# Mutations in a minibinder against an IS110-like transposase protein

The target is the transposase IS110-like N-terminal domain-containing protein from Hyphomicrobiales.

Target sequence: MDEITRIGMDTSKHVFQLHGVNAAEEVVLRKKLRRSQMIAFFEQMPPTVIAIEACGGSHYWARFLSSFGHEVKLIAPQLAKVYVRRGKNDAADAEALCEAASRPTMRFVPVKTAEQQAALMLVGVRERLILNRIGLP

Starting minibinder: LKGFSKEEIEEILEAAEEDFDKKLKVAKKSPYFDDEVQLQADLFYFYLKKARKSLKEDDYKYLAEYLDAMFFHLIEALQLIEEIEELQ

This is the structural model for those sequences.
């Protein structure tokens, strides 16, 4: 059993699905974690590469996991779906992210700062408030 | 934060809190409500309180970080609540 070098993590459901490989590209980790278990798991883990699908919450996860020394790669959904094996499930999504992050030509989404993300969210809520006031859906 | 007045941010926080309070109240009635949802909700309120204190004291050193964490936990809680609704 060799050291984990890269993890794909699917965060789209109640539990997070992890797919981890070693330097030989052998699967050495398949695990489900509740959100409450994430801190302890990654804090105890030696620094590794973690691939996550870019979405609203993923930038926060990236900054959080990076504080433990991990290298977090955000992958746009349209690029990640190219690597999904046949079948639709959380394990397949996590495996696809792990595979996509290994490709030399993969373009990763830059991680937003806390200020950038907060401003984006404030804009979004303000727009929703304006729409509600004038009765638009 | 650039482009937002103190008053605008306070209004946004009030709207977010009001919306979430309603959704959380409904979610707590579900047999599928659990400590994961409660944790995210508690963290949302924690950072909401921090952001409000920063605004009240005109101390903006950490405001962006508090808002970022607040919105993160709000979204996490809302996602978990949506999952609870799908189980019913």
């Amino acid at each position: 059993m060799d050291e984990i070098t890269r993890i794909g993590m699917d965060t789209s459901k109640h539990v997070f699905q992890l797919h981890g490989v070693n330097a030989a590209e052998e699967v050495v980790l398949r695990k489900k974690l509740r959100r409450s278990q994430m801190i302890a798991f990654f804090e105890q883990m030696p620094p590794t590469v973690i691939a996550i699908e870019a979405c609203g919450g993923s930038h926060y996860w990236a900054r959080f996991l990076s504080s433990f020394g991990h290298e977090v790669k955000l992958i746009a959904p349209q690029l990640a779906k190219v690597y999904v094996r046949r079948g639709k499930n959380d394990a397949a999504d996590a495996e696809a992210l792990c595979e996509a992050a290994s490709r030399p030509t993969m373009r990763f989404v830059p991680v937003k700062t806390a200020e950038q993300q907060a401003a984006l969210m404030l804009v979004g809520v303000r727009e929703r408030l304006i729409l509600n006031r004038i009765g638009l859906p | 934060l650039k482009g937002f007045s103190k008053e605008e941010i306070e209004e946004i926080l009030e709207a977010a809190e009001e919306d979430f309070d309603k959704k959380l109240k409904v979610a707590k009635k579900s047999p599928y409500f659990d400590d994961e949802v409660q944790l995210q909700a508690d963290l949302f309120y924690f950072y909401l309180k921090k952001a409000r204190k920063s605004l009240k004291e005109d101390d903006y050193k950490y405001l962006a970080e508090y808002l970022d964490a607040m919105f993160f936990h709000l979204i996490e809680a809302l996602q978990l609540i949506e999952e609870i609704e799908e189980l019913q």

All structures and binding outcomes described here are computed predictions, with no measurements behind them.

## p.Ala69Pro

Ala69, in the binder's third helix, rests against target Tyr60. When p.Ala69Pro is applied, predicted binding weakens, so the starting design is retained. Proline still touches Tyr60, but binder Asp68 loses contact with target Gln117. Lacking a backbone amide hydrogen, proline probably disturbs the helix.

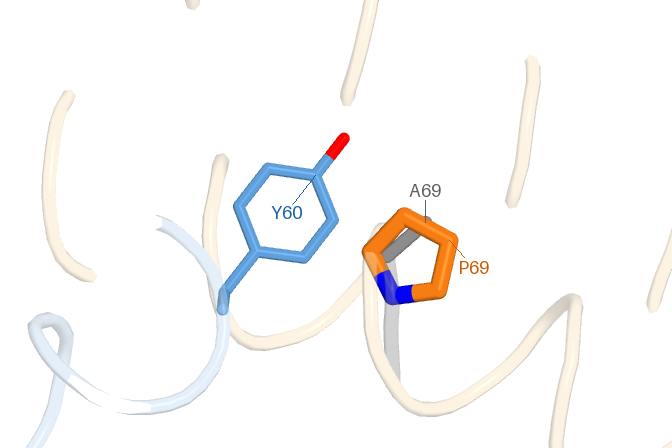
p.Ala69Pro beside target Tyr60, with the old side chain gray, the new one orange and the target blue. Only one of the repeated predictions is pictured each time, with dashes for its possible hydrogen bonds; some don't hold up in repeat predictions, and the text doesn't count them.

## p.Asp68Trp

Binder Asp68, also in the third helix, forms a salt bridge with target Arg63 and touches Ala114 and Gln117. Applied to this binder, p.Asp68Trp is predicted to be detrimental. Tryptophan adds contacts with target Tyr60, Phe64 and Met121 and a hydrogen bond to Gln117. However, the Arg63 salt bridge disappears, as do those from binder Asp34 and Glu36 to target Arg34, suggesting that wider contact cannot repay the lost charge pairs.

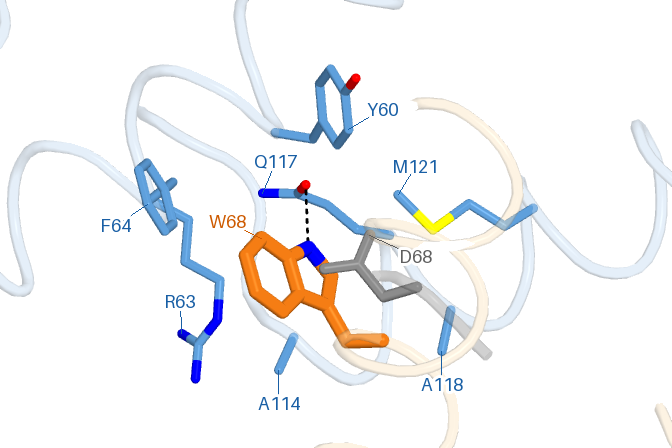
p.Asp68Trp among target Tyr60, Arg63, Phe64, Gln117 and Met121.

## p.Phe4Gln

Phe4, in the binder's opening loop, lies against target Leu122, Val123 and Arg126. The computed binding call for p.Phe4Gln is essentially no change, and the mutation is not kept. Glutamine retains only Leu122, while Arg126 loses its salt bridge with binder Glu8 and meets binder Ile12. The aromatic ring appears dispensable.

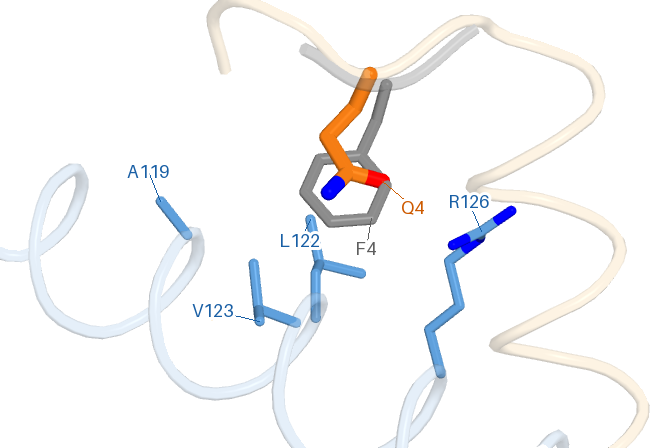
p.Phe4Gln near target Leu122, Val123 and Arg126.

## p.Gln79Lys

Gln79, in the binder's third helix, hydrogen-bonds to target Arg35. With p.Gln79Lys, binding is expected to strengthen, and this variant becomes the best design so far. Lysine places a positive charge near Arg35, normally an unfavorable arrangement, while binder Gln40 gains contact with that arginine. These contacts do not readily explain the gain.

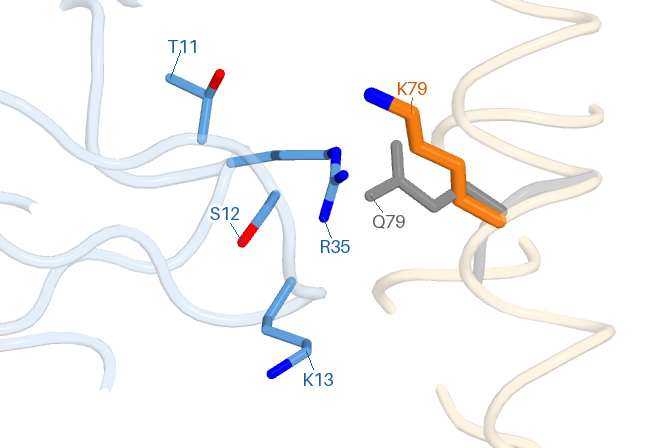
p.Gln79Lys with target Thr11, Ser12, Lys13 and Arg35.

## p.Glu36Asp and p.Ala69Lys

Glu36, in the binder's second helix, forms a salt bridge with target Arg34 and hydrogen-bonds to Ser36 and the Arg35 backbone; binder Ala69 touches target Tyr60. Together, p.Glu36Asp and p.Ala69Lys are predicted to harm binding and are discarded. Aspartate keeps only the salt bridge, and lysine merely grazes Tyr60. Either shorter reach at position 36 or added bulk and charge at 69 could be responsible.

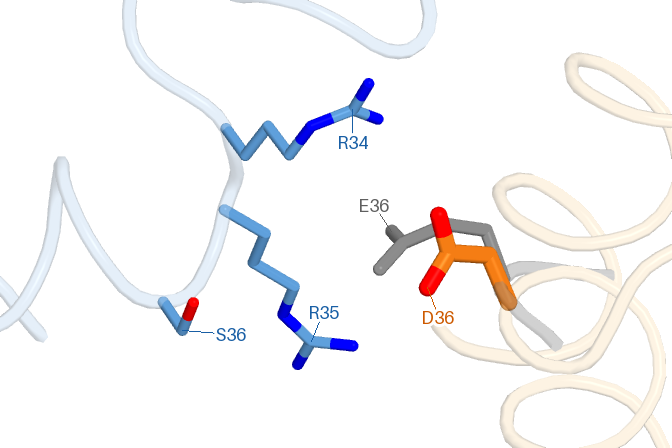
p.Glu36Asp beside target Arg34, Arg35 and Ser36.

## p.Phe72Ile and p.Lys79Ala

In the binder's third helix, Phe72 nestles against target Gly57, Tyr60 and Trp61, and Lys79 lies near target Arg35. The predicted call for p.Phe72Ile with p.Lys79Ala is a large loss, so neither is kept. Isoleucine reaches only Tyr60, alanine makes no lasting contact, and binder Glu36 loses its hydrogen bonds. Reduced aromatic packing is a plausible cause, although the mutations' effects cannot be separated.

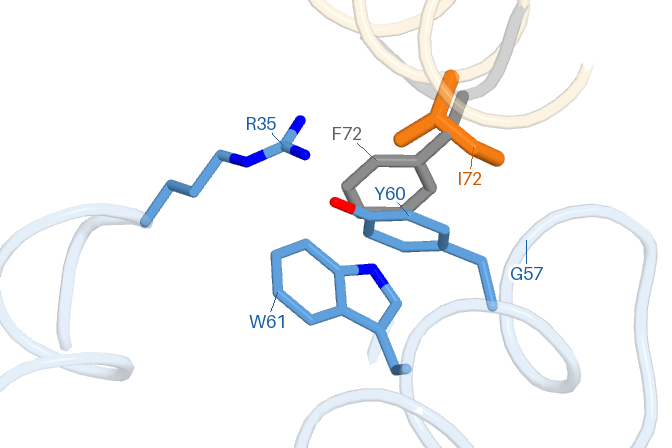
p.Phe72Ile with target Gly57, Tyr60 and Trp61.

## p.Asp19Glu and p.Lys79Gln

Asp19, in the binder's first helix, has no stable target partner, whereas binder Lys79 neighbors target Arg35. When p.Asp19Glu and p.Lys79Gln are applied, modelled binding weakens, and both are dropped. Glu19 gains a salt bridge with target Arg128, but Gln79 scarcely reaches Arg35, which also loses binder Gln40. Reversing the earlier lysine mutation probably contributes to the decline.

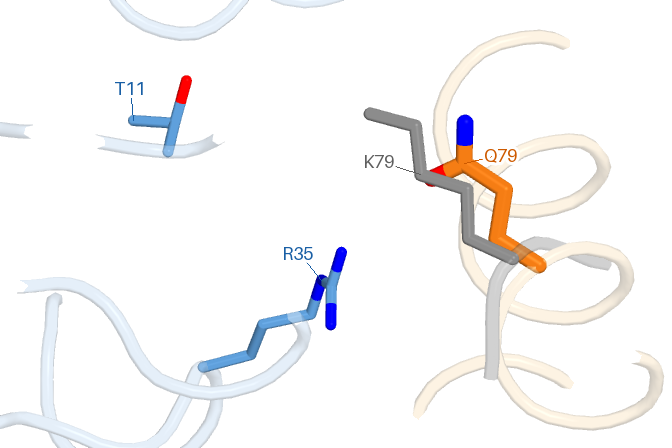
p.Lys79Gln near target Thr11 and Arg35.

## p.Gln38Glu and p.Leu74Glu

Neither Gln38, in the binder's second helix, nor Leu74, in its third, consistently touches the target. The combination of p.Gln38Glu and p.Leu74Glu is predicted to benefit binding and becomes the best design so far.

The glutamates make no lasting contact either. Elsewhere, binder Glu11 and Ile12 now meet target Ile130, although Glu11 gives up its salt bridge with target Arg133. Added negative charge may suit this arginine-rich site, or the first helix may settle differently; neither mutation can be credited alone.

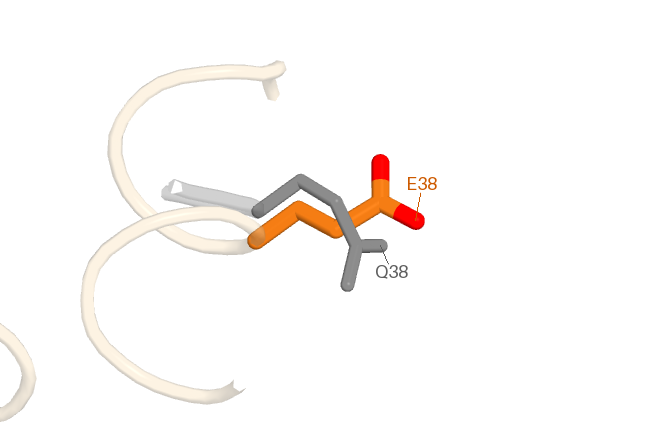
p.Gln38Glu, with no target residue close enough to draw.

## p.Asp68Glu

Binder Asp68 pairs with target Arg63 and touches Ala114. The computed call for p.Asp68Glu is a loss of binding, so aspartate stays. Glutamate preserves the salt bridge and adds target Tyr60, Gln117 and Met121, but binder Ile75 loses target Gly57 and Met121. Since tryptophan also fares worse, this position seems to favor a short side chain.

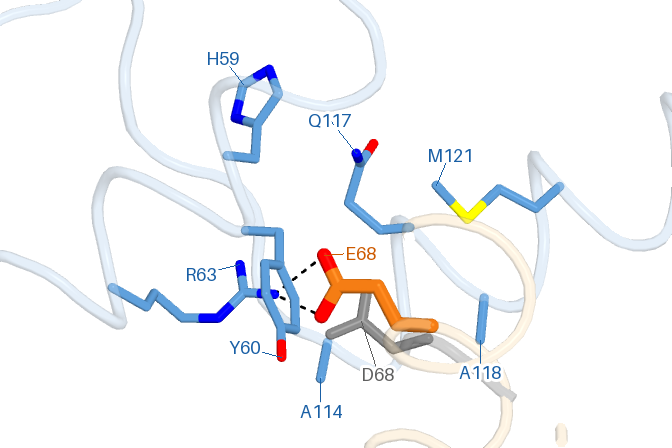
p.Asp68Glu among target Tyr60, Arg63, Ala114, Gln117 and Met121.

## p.Asp19Pro and p.Ala64Asp

Binder Asp19 now touches target Leu129, and Ala64, in the binder's third helix, meets target Glu115. With p.Asp19Pro and p.Ala64Asp, binding is expected to weaken, and neither is retained. Proline loses Leu129, while aspartate sets its negative charge against that of Glu115. Helix distortion and charge repulsion are both plausible causes.

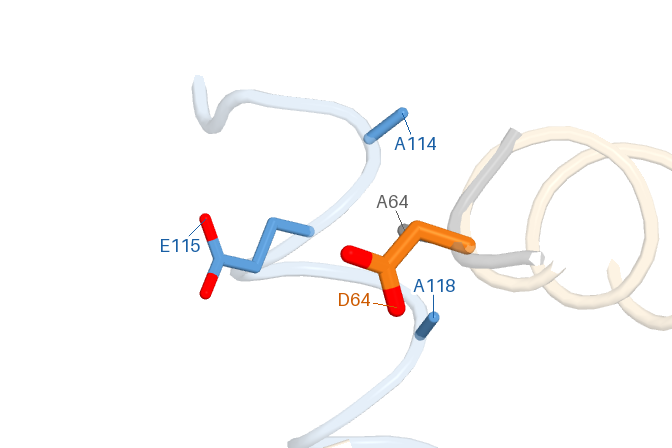
p.Ala64Asp beside target Ala114, Glu115 and Ala118.

## p.Val26Lys

Val26, in the binder's first helix, makes no persistent target contact. Applied here, p.Val26Lys is predicted to be neutral for binding and is not adopted. Lysine likewise finds no partner, probably because the position lies outside the interface.

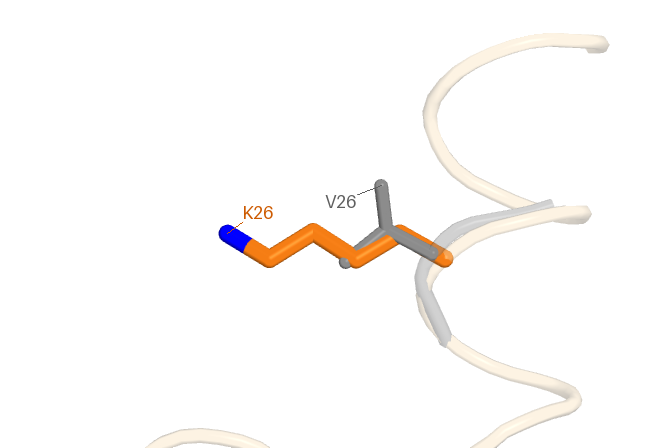
p.Val26Lys, with no target residue near enough to show.

## p.Glu83Met

Glu83, late in the binder's third helix, touches target Lys13 and His14 and hydrogen-bonds to the latter. The modelled binding call for p.Glu83Met is no appreciable change, and glutamate stays. Methionine touches both residues without hydrogen bonding, while binder Glu36 regains hydrogen bonds to target Arg35 and Ser36. Packing may suffice here, or the regained bonds may compensate.

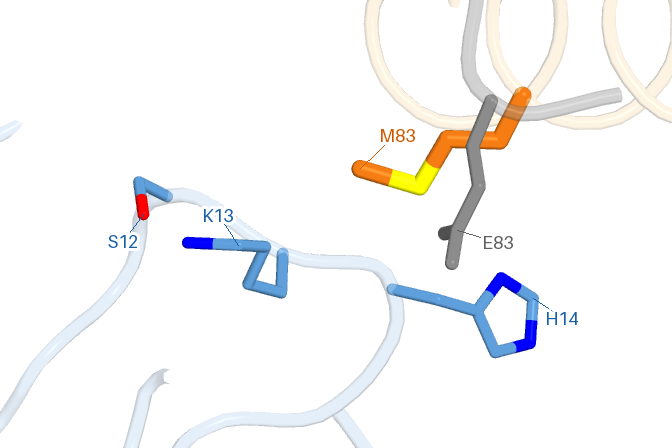
p.Glu83Met near target Ser12, Lys13 and His14.

## p.Glu18Asp and p.Glu65Ile

Glu18, in the binder's first helix, forms a salt bridge with target Arg133; Glu65, in its third, brushes target Ala114. When p.Glu18Asp and p.Glu65Ile are applied, predicted binding persists about unchanged, and neither is kept. Both new residues lack stable target contacts, suggesting that the salt bridge contributes little.

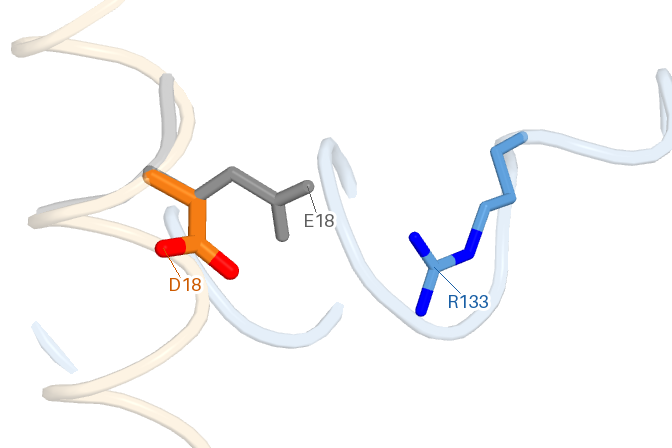
p.Glu18Asp beside target Arg133.

## p.Glu10Lys and p.Glu18Asp

In the binder's first helix, Glu10 has no regular target partner, while Glu18 pairs with target Arg133. Together, p.Glu10Lys and p.Glu18Asp are predicted to be neutral for binding and are not carried forward. Neither new residue engages the target, which again implies that the Arg133 pairing is expendable.

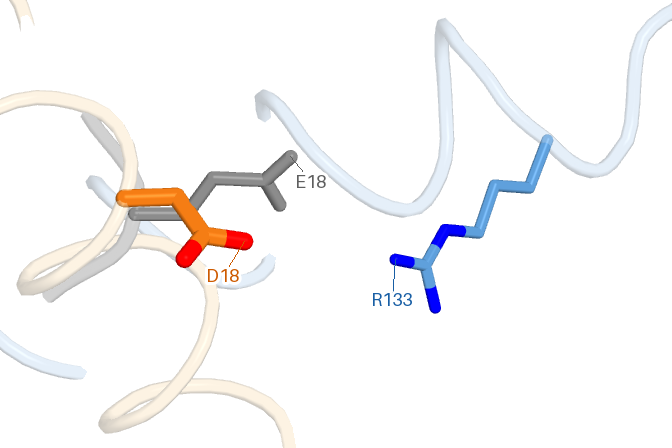
p.Glu18Asp and target Arg133 in this variant.

## p.Leu1Val and p.Glu83Gln

The binder's terminal Leu1 touches target Glu115, Ala118 and Leu122, while its Glu83 meets target Lys13 and His14. The computed binding call for p.Leu1Val with p.Glu83Gln is little change, so the best design so far stands. Valine contacts target Ala119 and Leu122. Glutamine, like methionine, keeps the packing without the His14 hydrogen bonds, and binder Glu36 again recovers its own. Both positions appear tolerant.

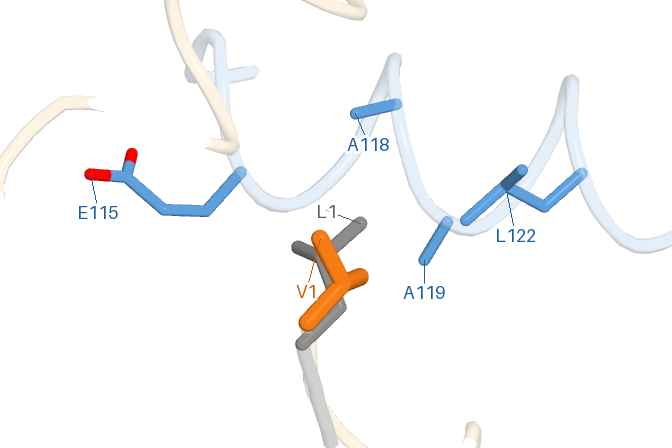
p.Leu1Val with target Glu115, Ala118, Ala119 and Leu122.

## p.Glu36Ile and p.Lys79Ala

Binder Glu36 pairs with target Arg34, and binder Lys79 now hydrogen-bonds to the backbone of target Thr11. With p.Glu36Ile and p.Lys79Ala, binding is expected to weaken, and both are discarded. Neither replacement holds a target contact. Long, charged side chains probably suit this polar region, although the variant does not isolate either position.

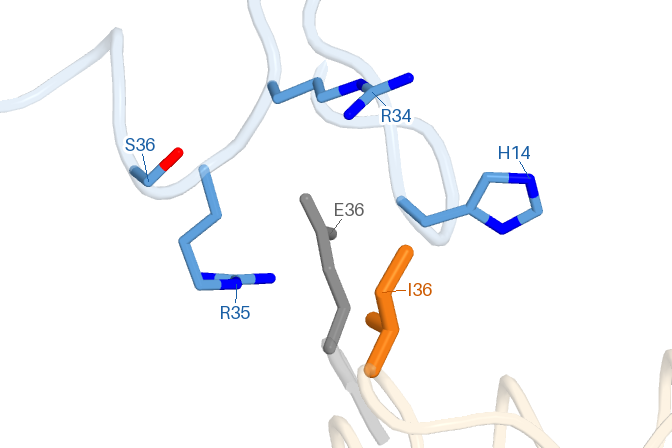
p.Glu36Ile near target His14, Arg34, Arg35 and Ser36.

## p.Phe72Tyr

Binder Phe72 sits against target Gly57, Tyr60 and Trp61. Applied to this binder, p.Phe72Tyr is predicted to be strongly detrimental, so phenylalanine stays. Tyrosine keeps these neighbors and adds a hydrogen bond to Trp61, though some distant contacts disappear, including that of binder Asp34 with target His14. The local contacts do not explain so large a loss; the hydroxyl may be costly to bury in a snug hydrophobic site.

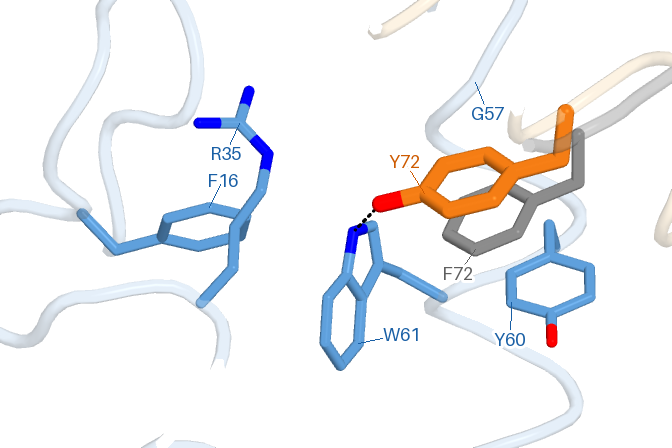
p.Phe72Tyr among target Phe16, Arg35, Gly57, Tyr60 and Trp61.

## The design with p.Gln38Glu, p.Leu74Glu and p.Gln79Lys

The best design overall carries these three mutations. It is predicted to bind far better than the starting design, and its interface is modelled with confidence.

Final sequence: LKGFSKEEIEEILEAAEEDFDKKLKVAKKSPYFDDEVELQADLFYFYLKKARKSLKEDDYKYLAEYLDAMFFHEIEALKLIEEIEELQ

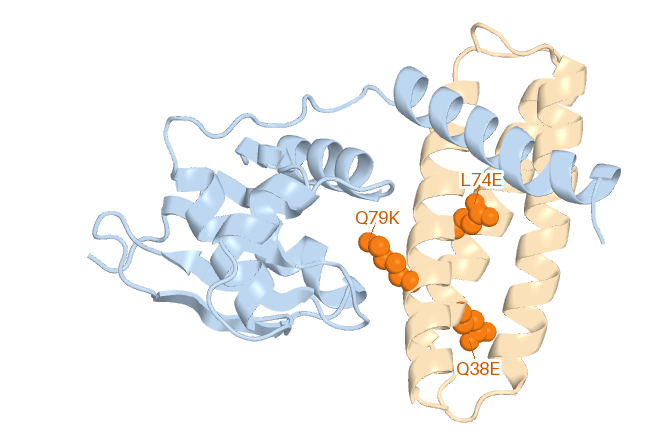
The final complex, with the target pale blue, the binder pale orange and side chains that differ from the start as orange spheres.

## What the target wants from a binder

The predictions favor an interface built on the binder's third helix, with phenylalanine at 72 against target Gly57, Tyr60 and Trp61, a short aspartate at 68 paired with target Arg63, and lysine at 79 near the backbone of target Thr11. Binder Ile9, Ile12, Phe71 and Ile75 cover the target's hydrophobic Met121, Leu122 and Val125, and binder Glu76 pairs with target Arg35, although no variant tests these positions.

On evidence from paired mutations only, the predictions also favor glutamate at binder position 36, facing target Arg34, and glutamates at 38 and 74 together. Binder positions 1, 4, 10, 18, 26, 65 and 83 tolerate the replacements tried.

In the binder, the predictions disfavor tyrosine at 72, larger side chains at 68 and proline at 69. Less certainly, they argue against isoleucine at 72, lysine at 69, proline at 19 and an acid at 64 facing target Glu115. At positions 68 and 72, additional contacts accompany weaker predicted binding, so fit appears to matter more than how much of the target a side chain reaches.